# A helical minibinder on a muconolactone isomerase domain

The surface covered by this binder ran from a helical patch, across loops with exposed backbone, to a short stretch of strand, with acidic side chains at its rim. It belonged to a muconolactone isomerase domain-containing protein from Burkholderiaceae, and the 68-residue minibinder lay against it with two helices. Nothing was measured in a lab: every structure and every effect came from a computer prediction.

Target sequence: MQFLVLVSRTTPAPQDPPTATEREAESELIRHLYLEGIVRQIWLRGDGGAAILAESGDAQSLVEAFSALPLVKSGFLQAPQVIALKPYSGFGPRTGG

Starting binder sequence: SELAEAIEQAIRTIRLLEKRIRELEREIAEGKKKGAPDEEIMRLRRRFDRIKQQYDQLKQILKEKLAQ

The predicted pose of the binder on its target:
Amino acid sequence: MQFLVLVSRTTPAPQDPPTATEREAESELIRHLYLEGIVRQIWLRGDGGAAILAESGDAQSLVEAFSALPLVKSGFLQAPQVIALKPYSGFGPRTGG
Amino acid sequence: SELAEAIEQAIRTIRLLEKRIRELEREIAEGKKKGAPDEEIMRLRRRFDRIKQQYDQLKQILKEKLAQ
Repeated sequence: MQFLVLVSRTTPAPQDPPTATEREAESELIRHLYLEGIVRQIWLRGDGGAAILAESGDAQSLVEAFSALPLVKSGFLQAPQVIALKPYSGFGPRTGG
Repeated sequence: SELAEAIEQAIRTIRLLEKRIRELEREIAEGKKKGAPDEEIMRLRRRFDRIKQQYDQLKQILKEKLAQ
């Protein structure tokens, strides 16, 4: 199943920025999830944070995986939101035609 | 159901936030015992406050969903 995982920046912006160690650990975890086939695509959001196309058997495992991000654990980013995705059917044949 | 899935996700997130709160409380207590600089303790406290705020907000959201 595919999910949209949204990770939002905490507002107002925290006074203490992420450390270099935290940023490195963040990147390493994202790389790991990508290599495991869990992260399919990741974008940095214009409002701060990330949007992730994820593959999983259930939303709960994604909540756990992305809650382990160093920037989430430090409160720089908010707890992840996980939204199940379904195919868009509006491109299909019109009814009544 | 979509409501049931949202409630389950909120409950799991709340449990993870509670765990993080306890971890931060321990880190602050250990830092004080070891004589960590005041600024380091304040940084940990700010992290605690951010996580606590998320926890409180999510508990309110869950309460509202259960009332539906």

Each mutant was made from, and compared with, the best binder so far, called the parent sequence. All mutations were in the binder.

## The loop contacts of both helices

R50Q changed an arginine on helix 2 that rested against target P14 and G75, formed a salt bridge with target D16 and hydrogen-bonded to the backbone of target S74. The result was a large predicted loss, with no reliable placement of the binder. Glutamine has no charge and less hydrocarbon than arginine, so it probably offered little to either the acid or the nonpolar loop surface.

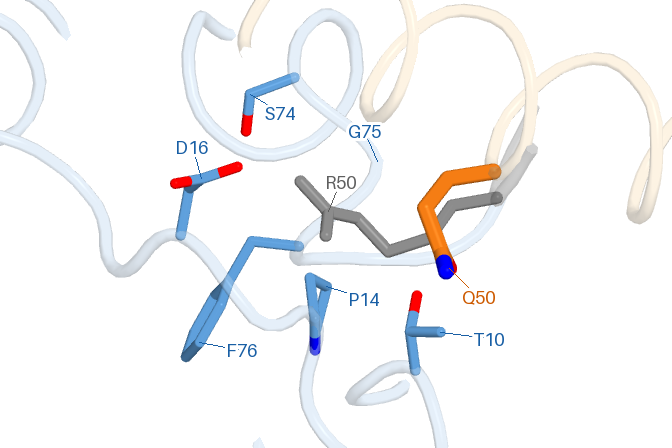
R50Q, with the old side chain in gray, the new one in orange and target residues, including P14, D16, S74 and G75, in blue. These views use one predicted model apiece and draw its polar contacts as dashes; the description keeps to bonds found in a majority of the models.

On helix 1, R20 lay against target K73 and hydrogen-bonded to its backbone. R20W brought a large predicted loss and left the binder's position uncertain. A rigid indole may have been unable to reach the backbone as the flexible arginine had.

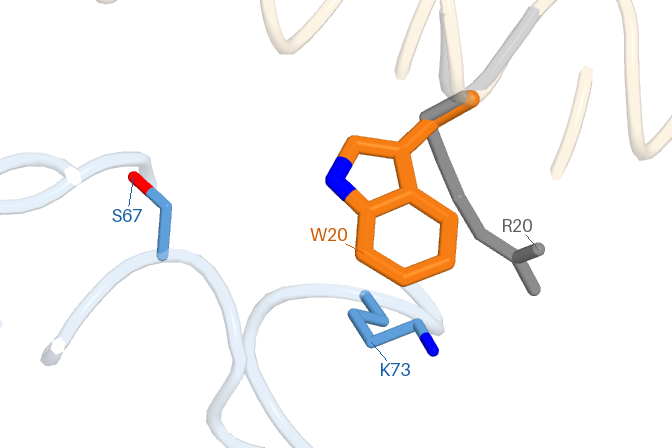
R20W, laid onto the parent's pose, beside target S67 and K73.

Q54L replaced a helix 2 glutamine that touched target Q78 and made a hydrogen bond to the backbone of target A79. A large predicted loss followed, and no convincing complex emerged. Leucine is similar in size but its side chain cannot hydrogen-bond, which suggested that the amide mattered.

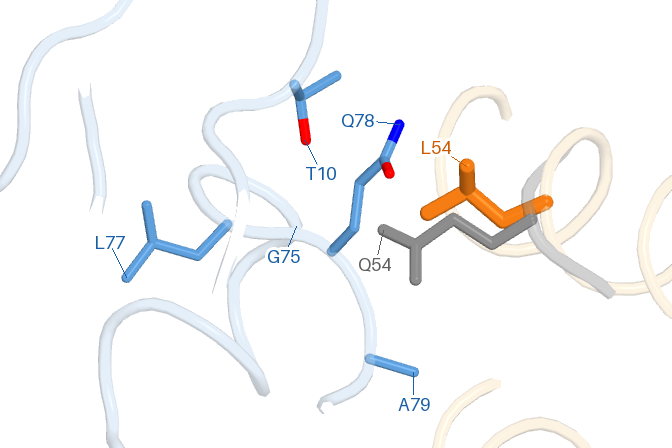
Q54L, overlaid on the parent's pose, near target Q78 and A79.

Q54R put a longer, charged side chain at the same contact with target Q78 and A79. This too was a large predicted loss, without a dependable binding geometry. The ability to donate hydrogen bonds was apparently not enough.

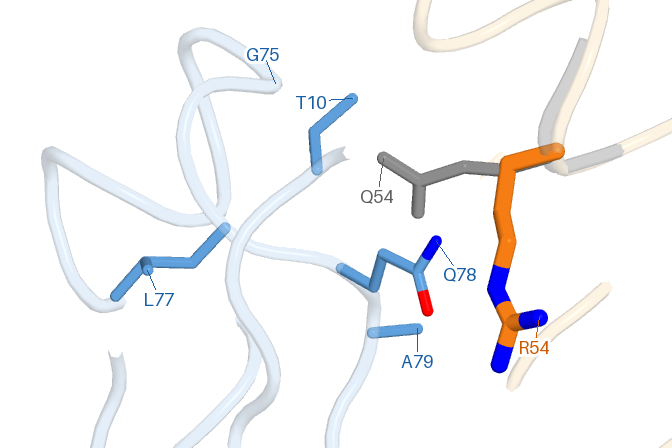
Q54R, superimposed on the parent's pose, with target T10, G75, Q78 and A79.

Binder T13, on helix 1, only grazed target V63 and A79. T13L produced a large predicted loss, and the binder could not be placed with confidence. The gap may have been too small for leucine, since a light contact need not mean spare room.

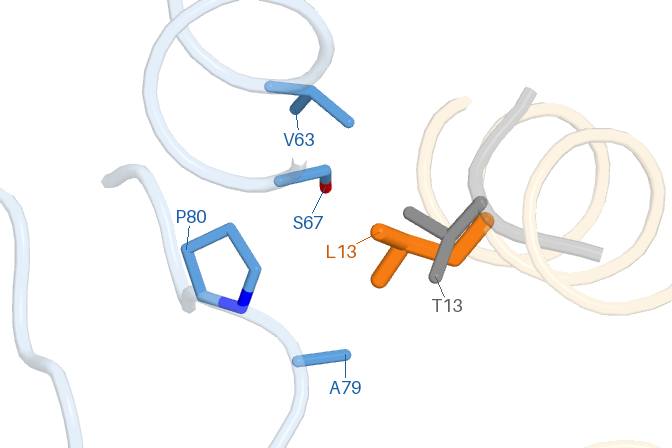
T13L among target V63, S67, A79 and P80.

R20Y set a phenol where arginine had met target K73 and its backbone. The predicted loss was large, and the docking was again unresolved. Tyrosine and tryptophan can both donate a hydrogen bond, so arginine's reach, flexibility or charge was the more likely missing feature.

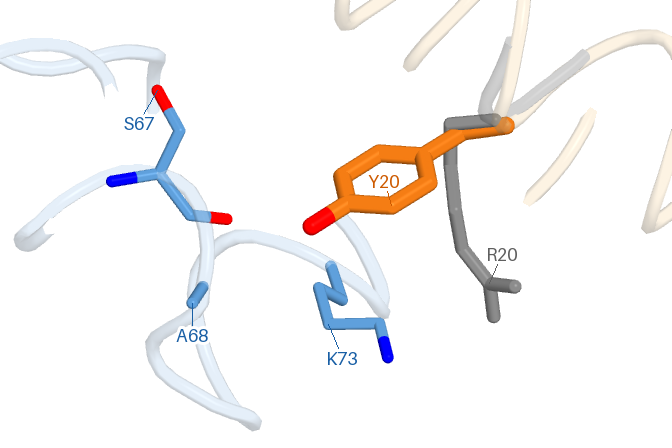
R20Y, laid onto the parent's pose, near target S67, A68 and K73.

R46K exchanged one positive residue for another at a helix 2 salt bridge to target D16. It gave a large predicted loss and no trustworthy arrangement of the chains. Lysine is shorter and lacks the flat guanidinium group that can grip both carboxylate oxygens, so geometry may have counted alongside charge.

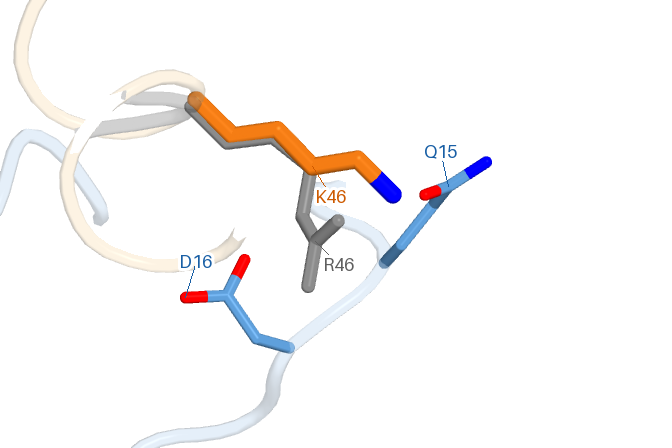
R46K, overlaid on the parent's pose, beside target Q15 and D16.

With Q54K, a flexible amine replaced the amide that faced target Q78 and A79. The outcome was a large predicted loss, with the binder's location in doubt. Like arginine, lysine was perhaps too long, or its charge unsuited to this uncharged stretch of loop.

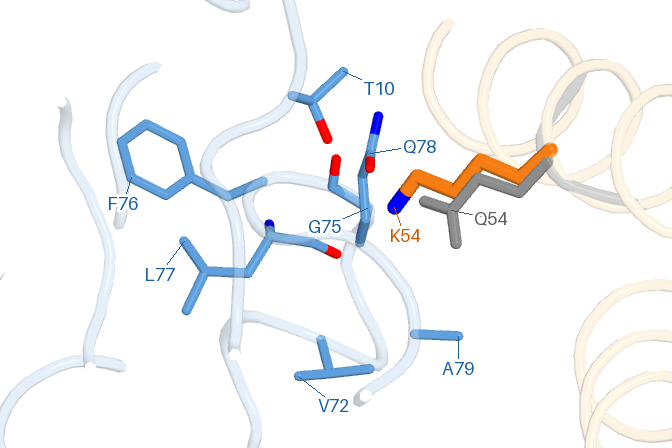
Q54K, superimposed on the parent's pose, with target T10 and the stretch from G75 to A79.

## The helical patch and neighboring strand

Binder Q9, on helix 1, sat against target V63 and V82 and hydrogen-bonded to the strand backbone at V82. Q9E caused a large predicted loss, leaving no well-defined complex. Glutamate has nearly the same shape but cannot donate a hydrogen bond, and its charge was probably costly between two valines.

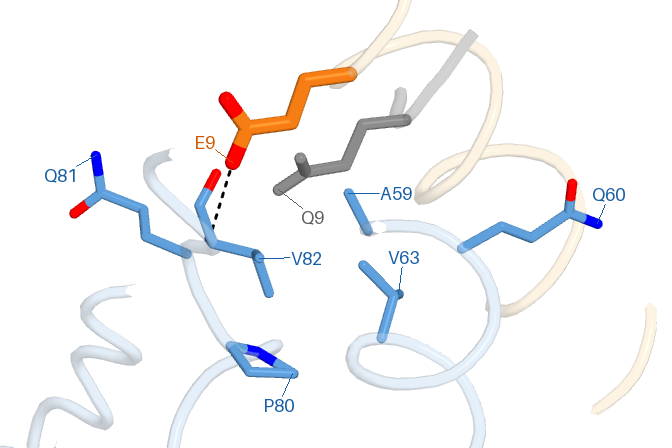
Q9E near target V63, P80, Q81 and V82.

R12L removed a helix 1 arginine that lay along target Q60 and E64, with a hydrogen bond to the first and a salt bridge to the second. It yielded a predicted gain and became the parent sequence. Leucine gave up both polar bonds but still touched those residues and added target V63. Covering that valine was plausibly worth more than polar bonds that had to compete with water.

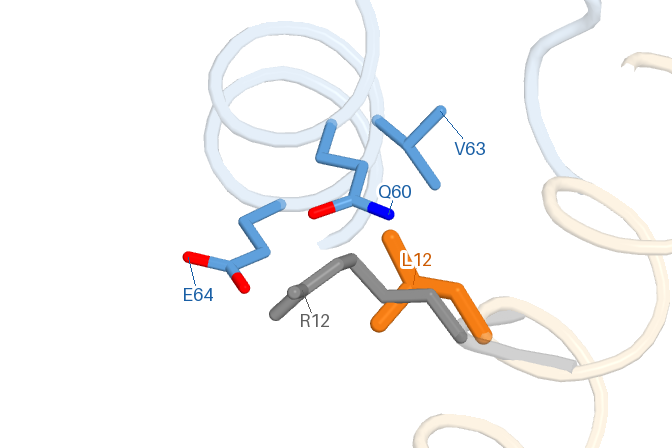
R12L against target Q60, V63 and E64.

L12A trimmed the new leucine, which spanned target Q60, V63 and E64, to a methyl group. A predicted loss resulted, so leucine stayed. Alanine merely brushed target Q60, supporting the idea that this position needed nonpolar bulk and that removing the arginine was only part of the story.

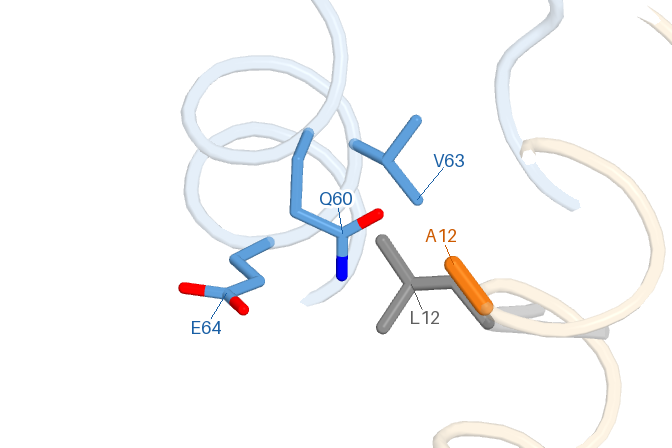
L12A beside target Q60, V63 and E64.

## Exposed backbone in the loops and strand

R50L placed leucine where arginine had contacted target P14, G75, D16 and the S74 backbone. This was a predicted gain, and the mutation joined R12L in the parent sequence. Leucine kept only the packing against target P14 and G75. Set beside R50Q, this suggested that nonpolar contact mattered more here than the polar bonds, although the two mutants had different parents.

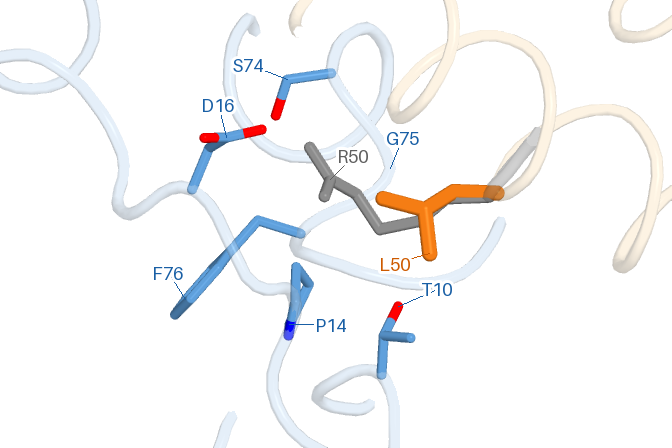
R50L with target P14, D16, S74 and G75.

Q9Y introduced a ring in place of the glutamine that touched target V63 and bonded to the V82 backbone. The mutant showed a predicted loss. Tyrosine contacted target V63, P80 and Q81 and hydrogen-bonded to the backbone of the latter two, but let go of V82. The new contacts seemingly did not make up for that one.

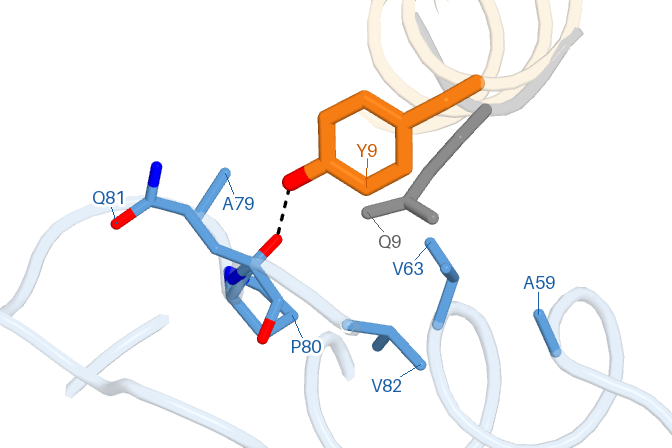
Q9Y near target V63, P80, Q81 and V82.

Q54R was then made in the parent carrying both new leucines, again replacing the glutamine at target Q78 and A79. Once more the predicted loss was large. This time the contacts could be read: arginine lay against target G75 and Q78 and hydrogen-bonded to target T10 and the backbone of G75 and L77. The bond to target A79 was absent, and extra bonds elsewhere appeared to be no substitute.

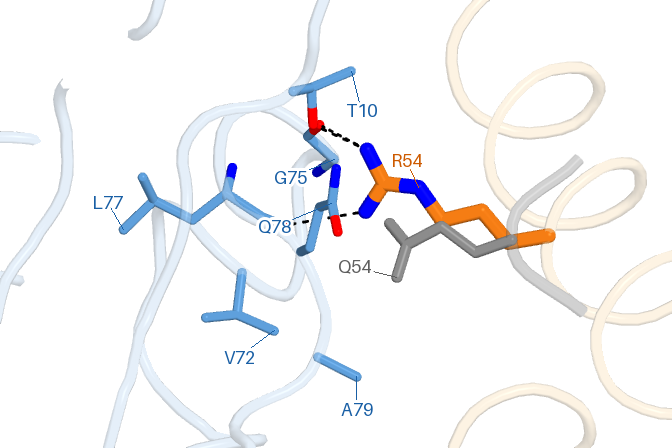
Q54R among target T10, G75, L77, Q78 and A79.

Q54L, in the same parent, also removed the amide facing target Q78 and A79. It registered a large predicted loss, with no credible docking. The gains at binder positions 12 and 50 had apparently not made this glutamine dispensable.

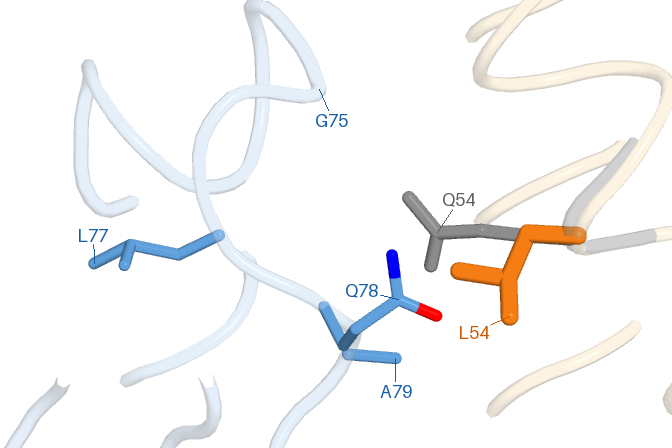
Q54L, laid onto the parent's pose, beside target G75, L77, Q78 and A79.

## The helix end and acidic rim

I51L shifted the branch point of a helix 2 side chain that only skimmed target V72 through G75. It led to a predicted loss. Leucine touched those residues just as lightly, but contacts changed elsewhere. Binder T13 gained contact with target A79, binder Q54 gained hydrogen bonds to target T10 and the G75 backbone, and the charge of binder R20 no longer sat close to that of target K73. Meanwhile, binder L16 and Q54 lost their packing against target V63 and Q78, respectively. A small shift of the whole binder may have been responsible, as the local contacts gave no explanation.

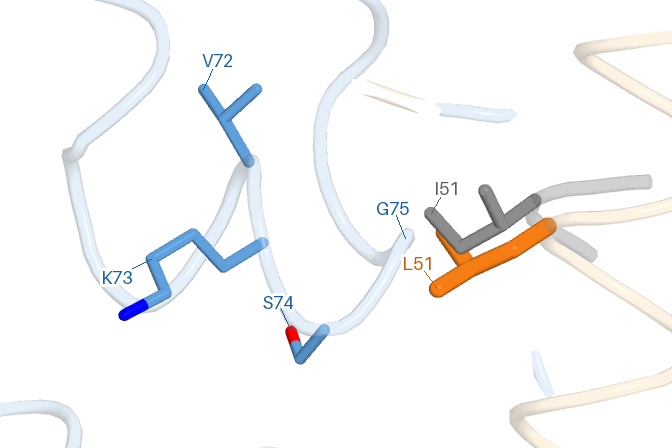
I51L next to target V72, K73, S74 and G75.

R47Q neutralized a helix 2 arginine that paired with target E22 and leaned on target S74. A predicted gain carried it into the parent sequence. Glutamine kept the S74 contact, while binder R43, a turn away, formed salt bridges with target D16 and E22. Thinning a cluster of positive charges may have freed that arginine to serve both acids.

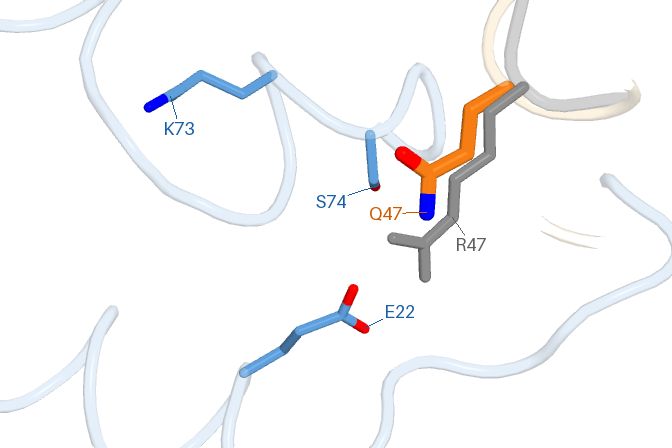
R47Q with target E22, K73 and S74.

R46H shortened the binder residue that now touched target Q15 as well as pairing with target D16. The effect was a predicted loss, and arginine was retained. Histidine made only glancing contact with target P14, and binder R43 also lost its hold on D16. As with lysine, the likely shortfall was arginine's reach and shape, compounded here by histidine's mostly neutral state.

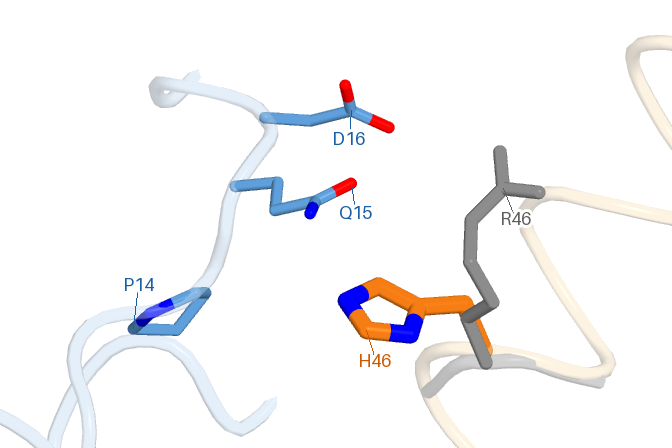
R46H near target P14, Q15 and D16.

## The interface as a whole

The best design in the series was R12L/R47Q/R50L, a large predicted gain over the starting binder.

Final binder sequence: SELAEAIEQAILTIRLLEKRIRELEREIAEGKKKGAPDEEIMRLRRQFDLIKQQYDQLKQILKEKLAQ

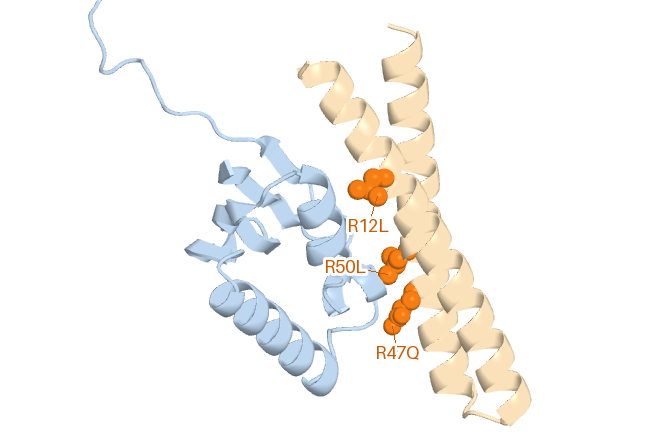
The final complex, with the target in pale blue, the binder in pale orange and the side chains that differ from the start as orange spheres.

The predictions favored leucine at binder position 12, joining binder L16 over target V63, and at position 50, against target P14 and G75. They also favored three polar side chains that bonded to target backbone: binder Q9 to V82, binder R20 to K73 and binder Q54 to A79. At the acidic rim, they preferred binder R46 on target D16 and a neutral glutamine at position 47, with binder R43 bridging target D16 and E22.

On the binder, the predictions disfavored aromatic rings at positions 9 and 20, an acid at 9, alanine at 12, leucine at 13 or 51, glutamine at 50, lysine or histidine at 46, and every replacement tried at 54. Overall, they favored nonpolar side chains of moderate size on the target's small nonpolar patches, and polar ones of matching length and shape at its exposed backbone.